# Substitutions in a nanobody against a Prevotella intermedia protein

The target is a DRBM domain-containing protein from Prevotella intermedia, possibly a single domain of it: MGNPIIRLGELTQRYYGKNIETEVVGQTGPDHCPEIKVRITMPNGEYEEATGSNKKVAKQKAAERLLKRFQDILFDRE

The starting nanobody, numbered sequentially along its chain, is: QVQLQESGGGLVQPGGSLRLSCSASGSSGPINIFGWYRQALGKQRELVANIMANGEALYIDSVKGRFTISRDNAKNMVYLQMNSLKPEDTAVYFCNAVTLILSGRRRSENYWGQGTQVTVSS

Backbone model:
Amino acid sequence: MGNPIIRLGELTQRYYGKNIETEVVGQTGPDHCPEIKVRITMPNGEYEEATGSNKKVAKQKAAERLLKRFQDILFDRE
Amino acid sequence: QVQLQESGGGLVQPGGSLRLSCSASGSSGPINIFGWYRQALGKQRELVANIMANGEALYIDSVKGRFTISRDNAKNMVYLQMNSLKPEDTAVYFCNAVTLILSGRRRSENYWGQGTQVTVSS
């Protein structure tokens, strides 16, 4: 599987000619155990959100969800 | 619904050149993949070249070095420059566009033009 953020960036550049956009859209919980919510938006406006213990973990989960959508299309073609 | 309109076909002598163009309309964003396919009389439609949104292109071996695919993302246009044409390049050439749908029922959608005739004959 490799790094999902890097792989998603590669596919997004290839198929859309632009980069993904990432933003923190929420943070809850105490400072020593935060829950961070991240949104990744594709150039056509479609997006995924995920939470994690830090921005990187949340971003990786959101990227994995978007990658699965690509894989479902690319491998299950027609 | 994406609609495709080809132009640029015609009759040309061996060694000659033609430039095919295809415009896409009705798309809410850039086309993810443009392609050119061809179908010779009595044969199945075959890929000639395709091009990704980042400009990365793929060609079948028989046209490498002679054909160049390009695209203009702002205009939703794709082109096929065909040089050093040979009689075996004679076919109807079809524009193809692929859009990816990542939400709901995830799928690719394929759209096809009506085709434009290219004839290479002395």

All structures here are computer models, and all effects on binding are predicted from them rather than measured.

1. The first trial is p.Asn54His + p.Asn110Ile. Asn54, in the binder's CDR2, rests against target Gln13 and Arg14 and makes a backbone-to-backbone hydrogen bond with the latter, while Asn110 in CDR3 has no lasting target contact. Modeling suggests that the pair greatly loosens binding relative to the parent sequence, here the starting design. No reliable binding pose emerges. Histidine may crowd the CDR2 contact, but the two effects cannot be separated.

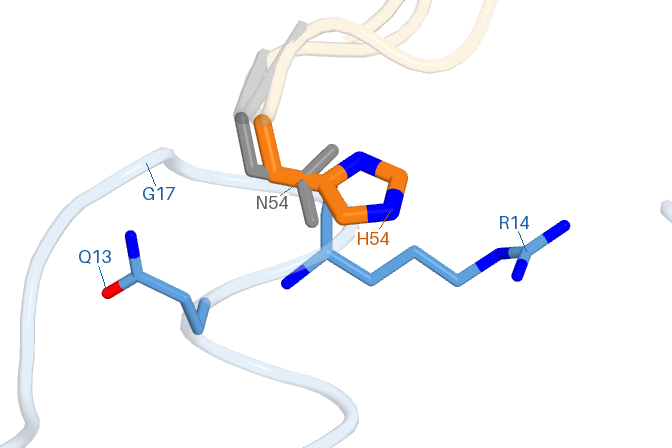
The p.Asn54His substitution near target Gln13, Arg14 and Gly17, with the old side chain gray, the new one orange and target residues blue. Throughout, dashed lines are the polar contacts of just the one model drawn; the text goes by what most predictions agree on, which may be fewer bonds.

2. Next is p.Met52Thr, at a CDR2 methionine lying against target Arg14 and Tyr15. When it is modeled, the complex is essentially unaffected, and the parent sequence stays. Thr52 touches Arg14 and hydrogen-bonds to its backbone but no longer reaches Tyr15. The polar contact may offset the loss of nonpolar surface.

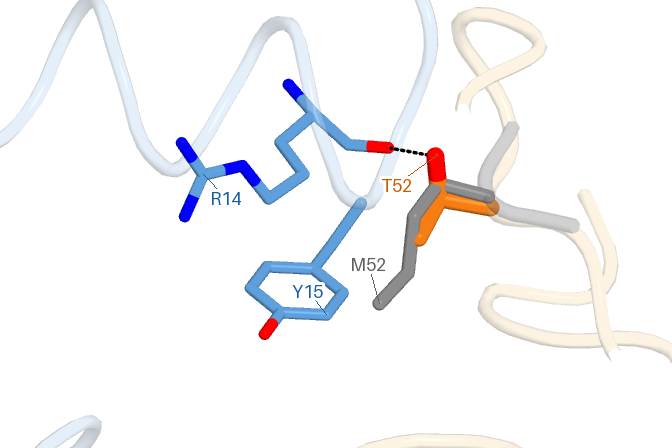
The p.Met52Thr substitution beside target Arg14 and Tyr15.

3. The substitution p.Asn32Tyr replaces a CDR1 asparagine that hydrogen-bonds to the backbone of target Tyr15. Following this change, the binder is predicted to bind far more weakly. The model cannot place it with confidence. A compact amide can approach a backbone closely, and tyrosine probably cannot reproduce that geometry.

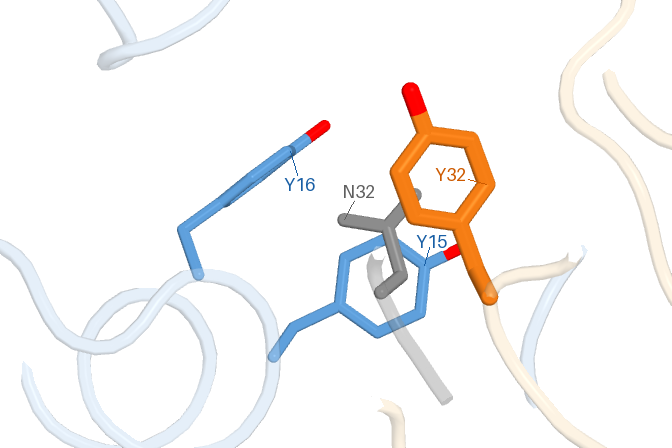
The p.Asn32Tyr substitution near target Tyr15 and Tyr16.

4. With p.Asn54Gly, the binder gives up the side chain resting against target Gln13 and Arg14. Set against the parent sequence, this variant is a stronger predicted binder, and it becomes the new parent. Gly54 keeps the backbone hydrogen bond with Arg14, while neighboring Ala53 loses its own bond to Arg14 and its contact with target Tyr15. These losses do not explain the gain. Glycine tolerates backbone angles that strain other residues, so it may let CDR2 turn more comfortably.

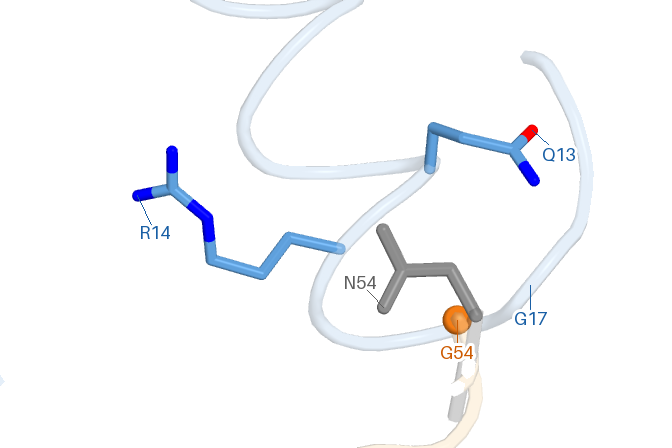
The p.Asn54Gly substitution near target Gln13, Arg14 and Gly17.

5. This trial applies p.Met52Thr to the Gly54 parent, where Met52 still meets target Arg14 and Tyr15. In the model, the variant engages the target about as strongly as the parent sequence does, and methionine is retained. Thr52 again hydrogen-bonds to the Arg14 backbone and now touches both residues. Either side chain appears adequate here, so an added hydrogen bond need not be an improvement.

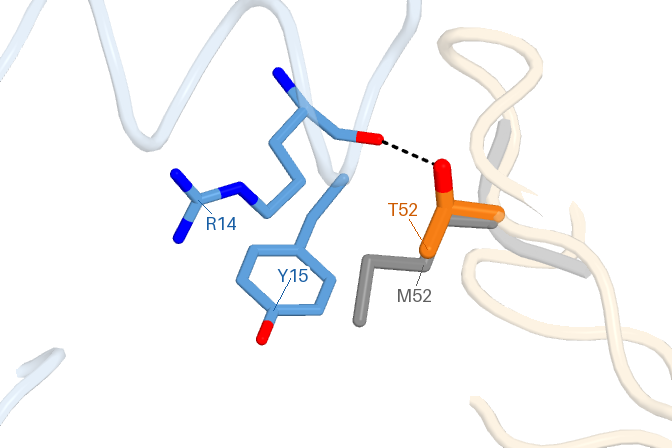
The p.Met52Thr substitution in the Gly54 background, with target Arg14 and Tyr15.

6. The substitution p.Arg106Ala shortens a CDR3 arginine that lies along target Arg69 and Ile73, its positive charge close to that of Arg69. Swap in alanine and the binder ends up stronger by prediction, so Ala106 joins the parent sequence. It keeps both contacts, and the backbone of binder Gly104 gains a hydrogen bond to Arg69. Binder Pro30 and Leu102 lose touch with target Tyr16 and Ile73, respectively. Relief of charge repulsion is the likely benefit, even though Arg106 formed a salt bridge with target Asp72 in the starting design.

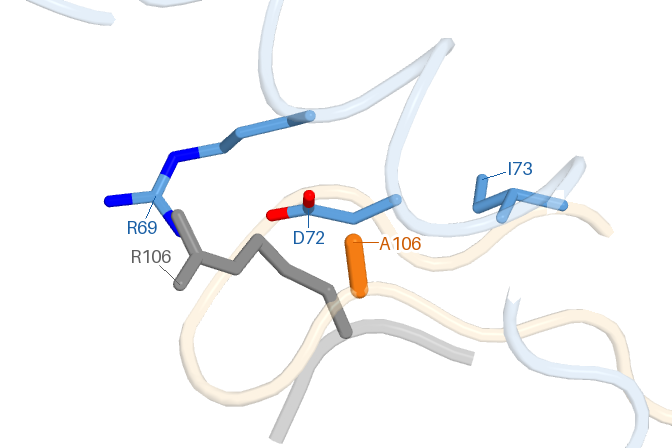
The p.Arg106Ala substitution near target Arg69, Asp72 and Ile73.

7. Two CDR3 residues change in p.Leu102Val + p.Ser108Tyr. Leu102 nestles against target Met42, Arg69 and Phe70, with its backbone hydrogen-bonded to Glu46 and Arg69, whereas Ser108 only grazes target Ile73. The modeling indicates much looser binding than with the parent sequence, and yields no dependable pose. Valine may be too short for leucine's site, or tyrosine too bulky at 108; the trial cannot distinguish these.

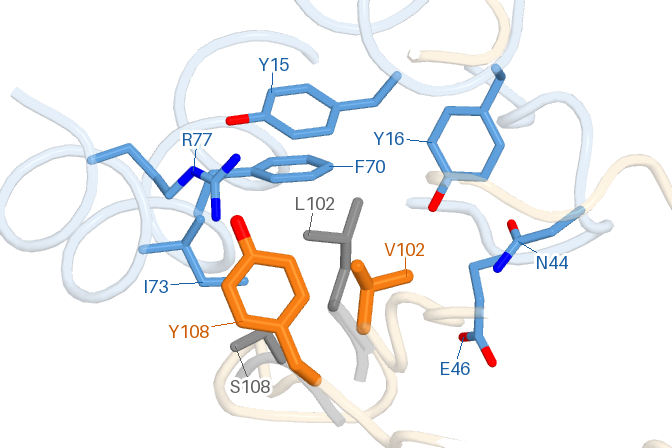
The p.Leu102Val + p.Ser108Tyr pair, with target residues including Glu46, Phe70, Ile73 and Arg77.

8. The substitution p.Ile101Gly removes a CDR3 side chain that merely brushes target Glu46 and Ile73. When it is modeled, the complex is greatly destabilized. Gly101 makes only glancing contacts, and binder Gly104 and Ala106 both lose hold of target Arg69, although Pro30, Asn32 and Leu100 gain contacts with target Tyr16. Isoleucine restricts backbone motion, so it probably helps shape the loop that presents its neighbors.

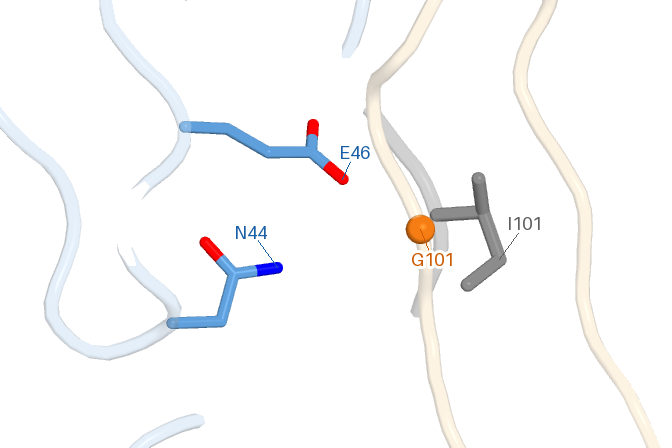
The p.Ile101Gly substitution near target Asn44 and Glu46.

9. In p.Leu102Glu, an acid replaces the leucine held against target Met42, Arg69 and Phe70. Following the substitution, the binder is expected to bind far more weakly, and its position on the target becomes uncertain. Arg69 might seem a natural partner, but the carboxylate would probably have to shed water among nonpolar groups, close to the negative charge of target Glu46.

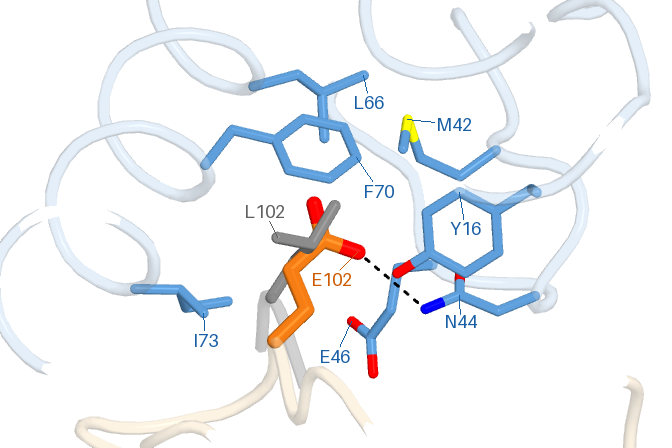
The p.Leu102Glu substitution amid target residues including Met42, Glu46, Leu66 and Phe70.

10. The substitution p.Gly54Leu adds a side chain where the binder meets target Arg14 through a backbone hydrogen bond. Compared with the parent sequence, the variant is a weaker predicted binder. Leu54 touches target Gln13 and Gly17, but the hydrogen bond disappears. Binder Ile33 also leaves target Tyr15, while Pro30 gains target Tyr16, Pro43 and Asn44. The bulk seems to shift the binder, consistent with glycine being the best fit tried here.

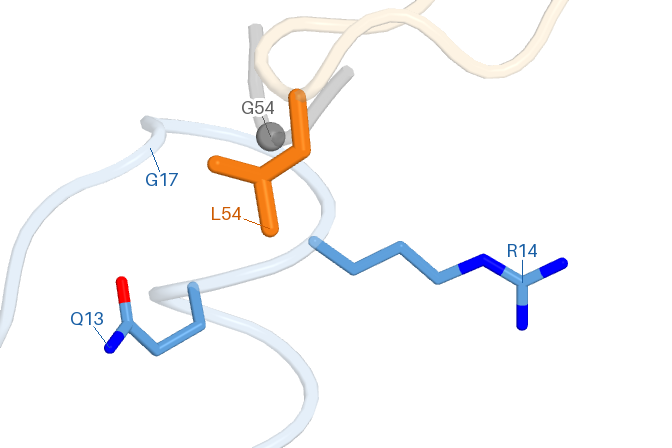
The p.Gly54Leu substitution near target Gln13, Arg14 and Gly17.

11. With p.Leu102Tyr, an aromatic ring replaces the leucine contacting target Met42, Arg69 and Phe70. This variant is predicted to engage the target far less strongly than the parent sequence does. No convincing arrangement of the complex is found. Tyrosine offers ample nonpolar surface, but its rigid ring and hydroxyl may not fit a space that suits leucine.

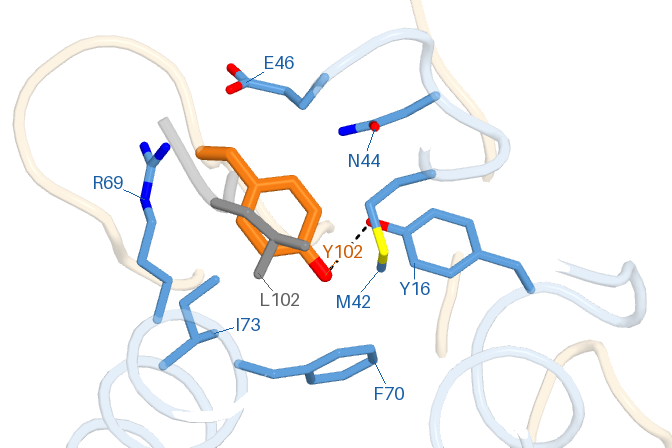
The p.Leu102Tyr substitution with target residues including Met42, Glu46, Arg69 and Phe70.

12. The substitution p.Ala53Leu enlarges a CDR2 residue that sits against target Tyr16. Put leucine here and the modeled binder ends up weaker than the parent sequence. Leu53 still touches Tyr16 and finds no new partner. The contacts do not explain the decline, though space near the target's helix may be limited.

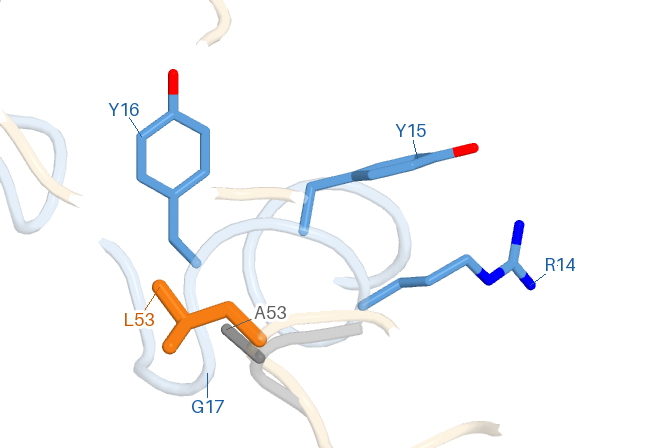
The p.Ala53Leu substitution beside target Arg14, Tyr15, Tyr16 and Gly17.

13. In p.Asn32Asp, a carboxylate replaces the CDR1 amide that hydrogen-bonds to the target's Tyr15 backbone. The prediction is for much looser binding than with the parent sequence, with no trustworthy pose. Aspartate matches asparagine in size but is charged, and its side chain cannot donate a hydrogen bond. Taken with the tyrosine result, this suggests that the position needs a compact, neutral donor.

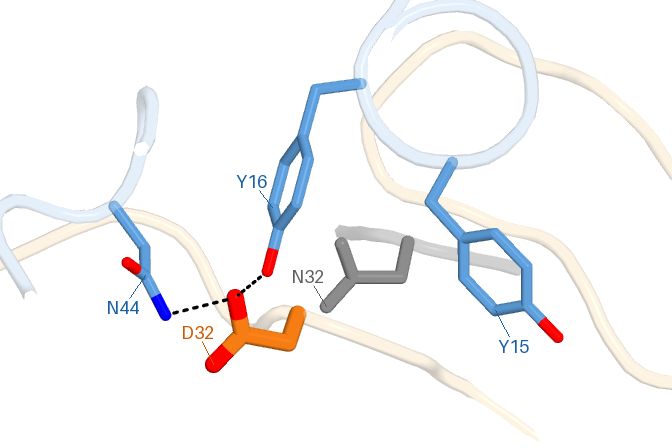
The p.Asn32Asp substitution near target Tyr15, Tyr16 and Asn44.

14. The next trial is p.Gly29Phe + p.Leu100Phe. Gly29 in CDR1 has no consistent target contact, while Leu100 in CDR3 lies against target Tyr15, Phe70 and Ile73. When the pair is modeled, the complex is stabilized, and both substitutions enter the parent sequence. Phe29 meets target Asn44, and Phe100 keeps leucine's partners while reaching target Leu74. Binder Val98 gains target Arg77, though Leu102 loses Phe70. Broader nonpolar coverage plausibly helps, but neither substitution can be credited alone.

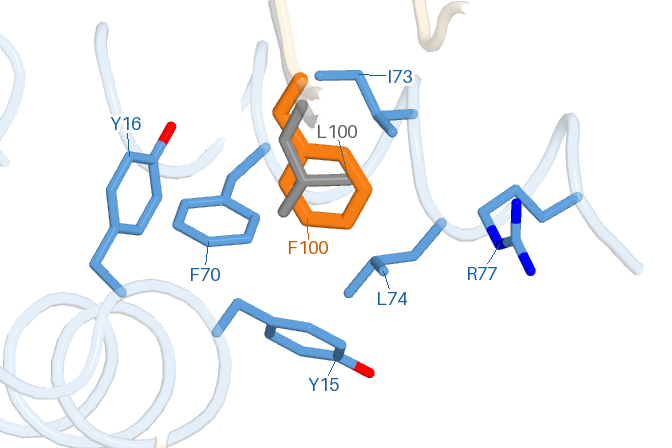
The p.Leu100Phe substitution with target Tyr15, Tyr16, Phe70, Ile73, Leu74 and Arg77.

15. In p.Phe100Tyr + p.Ser108Asp, the first substitution alters the ring contacting target Tyr15, Phe70, Ile73 and Leu74, and the second replaces a serine that skims target Ile73 and Arg77. Following these changes, the binder is predicted to bind more weakly. Tyr100 loses Leu74, Asp108 settles against Ile73, and binder Val98 loses Arg77. Both substitutions bring polarity to a largely nonpolar surface, so either could be responsible.

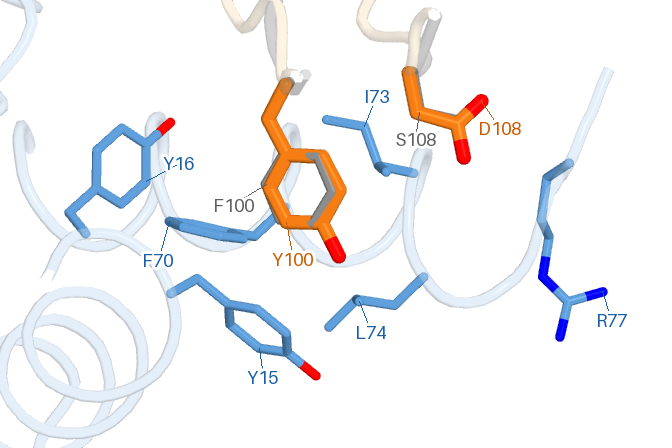
The p.Phe100Tyr + p.Ser108Asp pair near target Tyr15, Phe70, Ile73, Leu74 and Arg77.

16. The substitution p.Leu102Arg replaces the leucine that now touches target Met42 and Arg69 and bonds through its backbone to Glu46 and Arg69. Against the parent sequence, the variant is a far weaker predicted binder, and it cannot be positioned reliably. Arginine could in principle pair with Glu46, but it is long and brings positive charge toward Arg69. With glutamate also disfavored, the site seems unsuited to either charge.

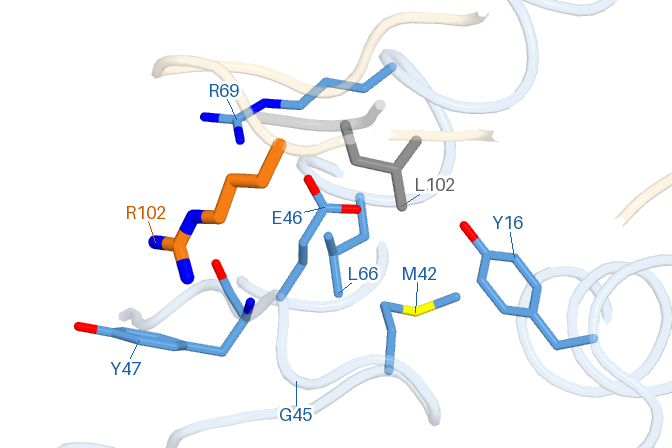
The p.Leu102Arg variant laid onto the earlier design's pose, with target residues including Met42, Glu46, Leu66 and Arg69.

17. With p.Leu102Ala, the side chain contacting target Met42 and Arg69 shrinks to a methyl group. The modeled variant engages the target much less strongly than the parent sequence does. Ala102 touches target Phe70 and keeps its backbone bond to Arg69, but loses Met42 and Glu46. Binder Ser103 loses its backbone bond to Glu46, Val98 leaves target Arg77, and Phe100 leaves target Leu74. Meanwhile, binder Arg105 forms a salt bridge with target Asp72, and Ala106 gains Phe70 and a backbone bond with Arg69. CDR3 apparently resettles without its leucine anchor, and the new contacts do not compensate.

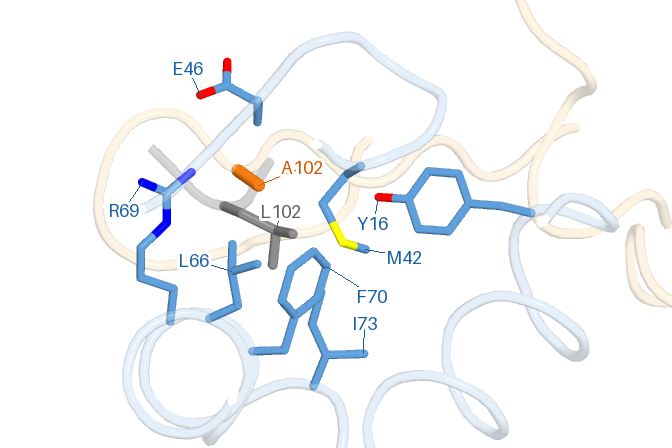
The p.Leu102Ala substitution with target residues including Met42, Glu46, Arg69 and Phe70.

The best design carries p.Gly29Phe + p.Asn54Gly + p.Leu100Phe + p.Arg106Ala. It has a confidently modeled interface and is predicted to bind far better than the starting design.

Its sequence is: QVQLQESGGGLVQPGGSLRLSCSASGSSFPINIFGWYRQALGKQRELVANIMAGGEALYIDSVKGRFTISRDNAKNMVYLQMNSLKPEDTAVYFCNAVTFILSGRARSENYWGQGTQVTVSS

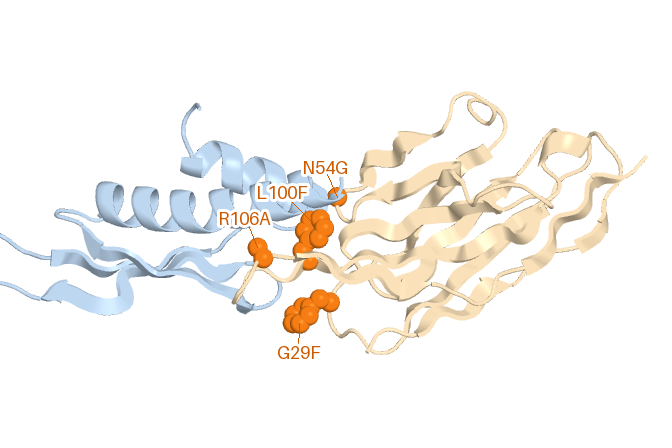
The whole final complex, with the target pale blue, the binder pale orange and side chains that differ from the start as orange spheres.

Around target Arg14, Tyr15 and Tyr16, the predictions favor a close approach by CDR1 and CDR2. That means asparagine at binder position 32 to bond with the Tyr15 backbone, alanine at 53, and glycine at 54 for a backbone bond with Arg14. Ile33 rests on Tyr15 and Glu56 forms a salt bridge with Arg14, though neither was varied. Position 52 accepts methionine or threonine.

In CDR3, they favor leucine at 102, seated against target Met42 and Arg69, with its backbone and neighboring Ser103 bonded to target Glu46. Isoleucine at 101 appears to support this loop, and small, neutral alanine suits 106 beside Arg69. Position 100 is best served by a nonpolar side chain covering target Tyr15, Phe70, Ile73 and Leu74, with phenylalanine favored in combination with Phe29. The models argue against tyrosine or aspartate at 32, bulk at 53 or 54, glycine at 101, positive charge at 106, and charged, aromatic or shortened replacements for Leu102.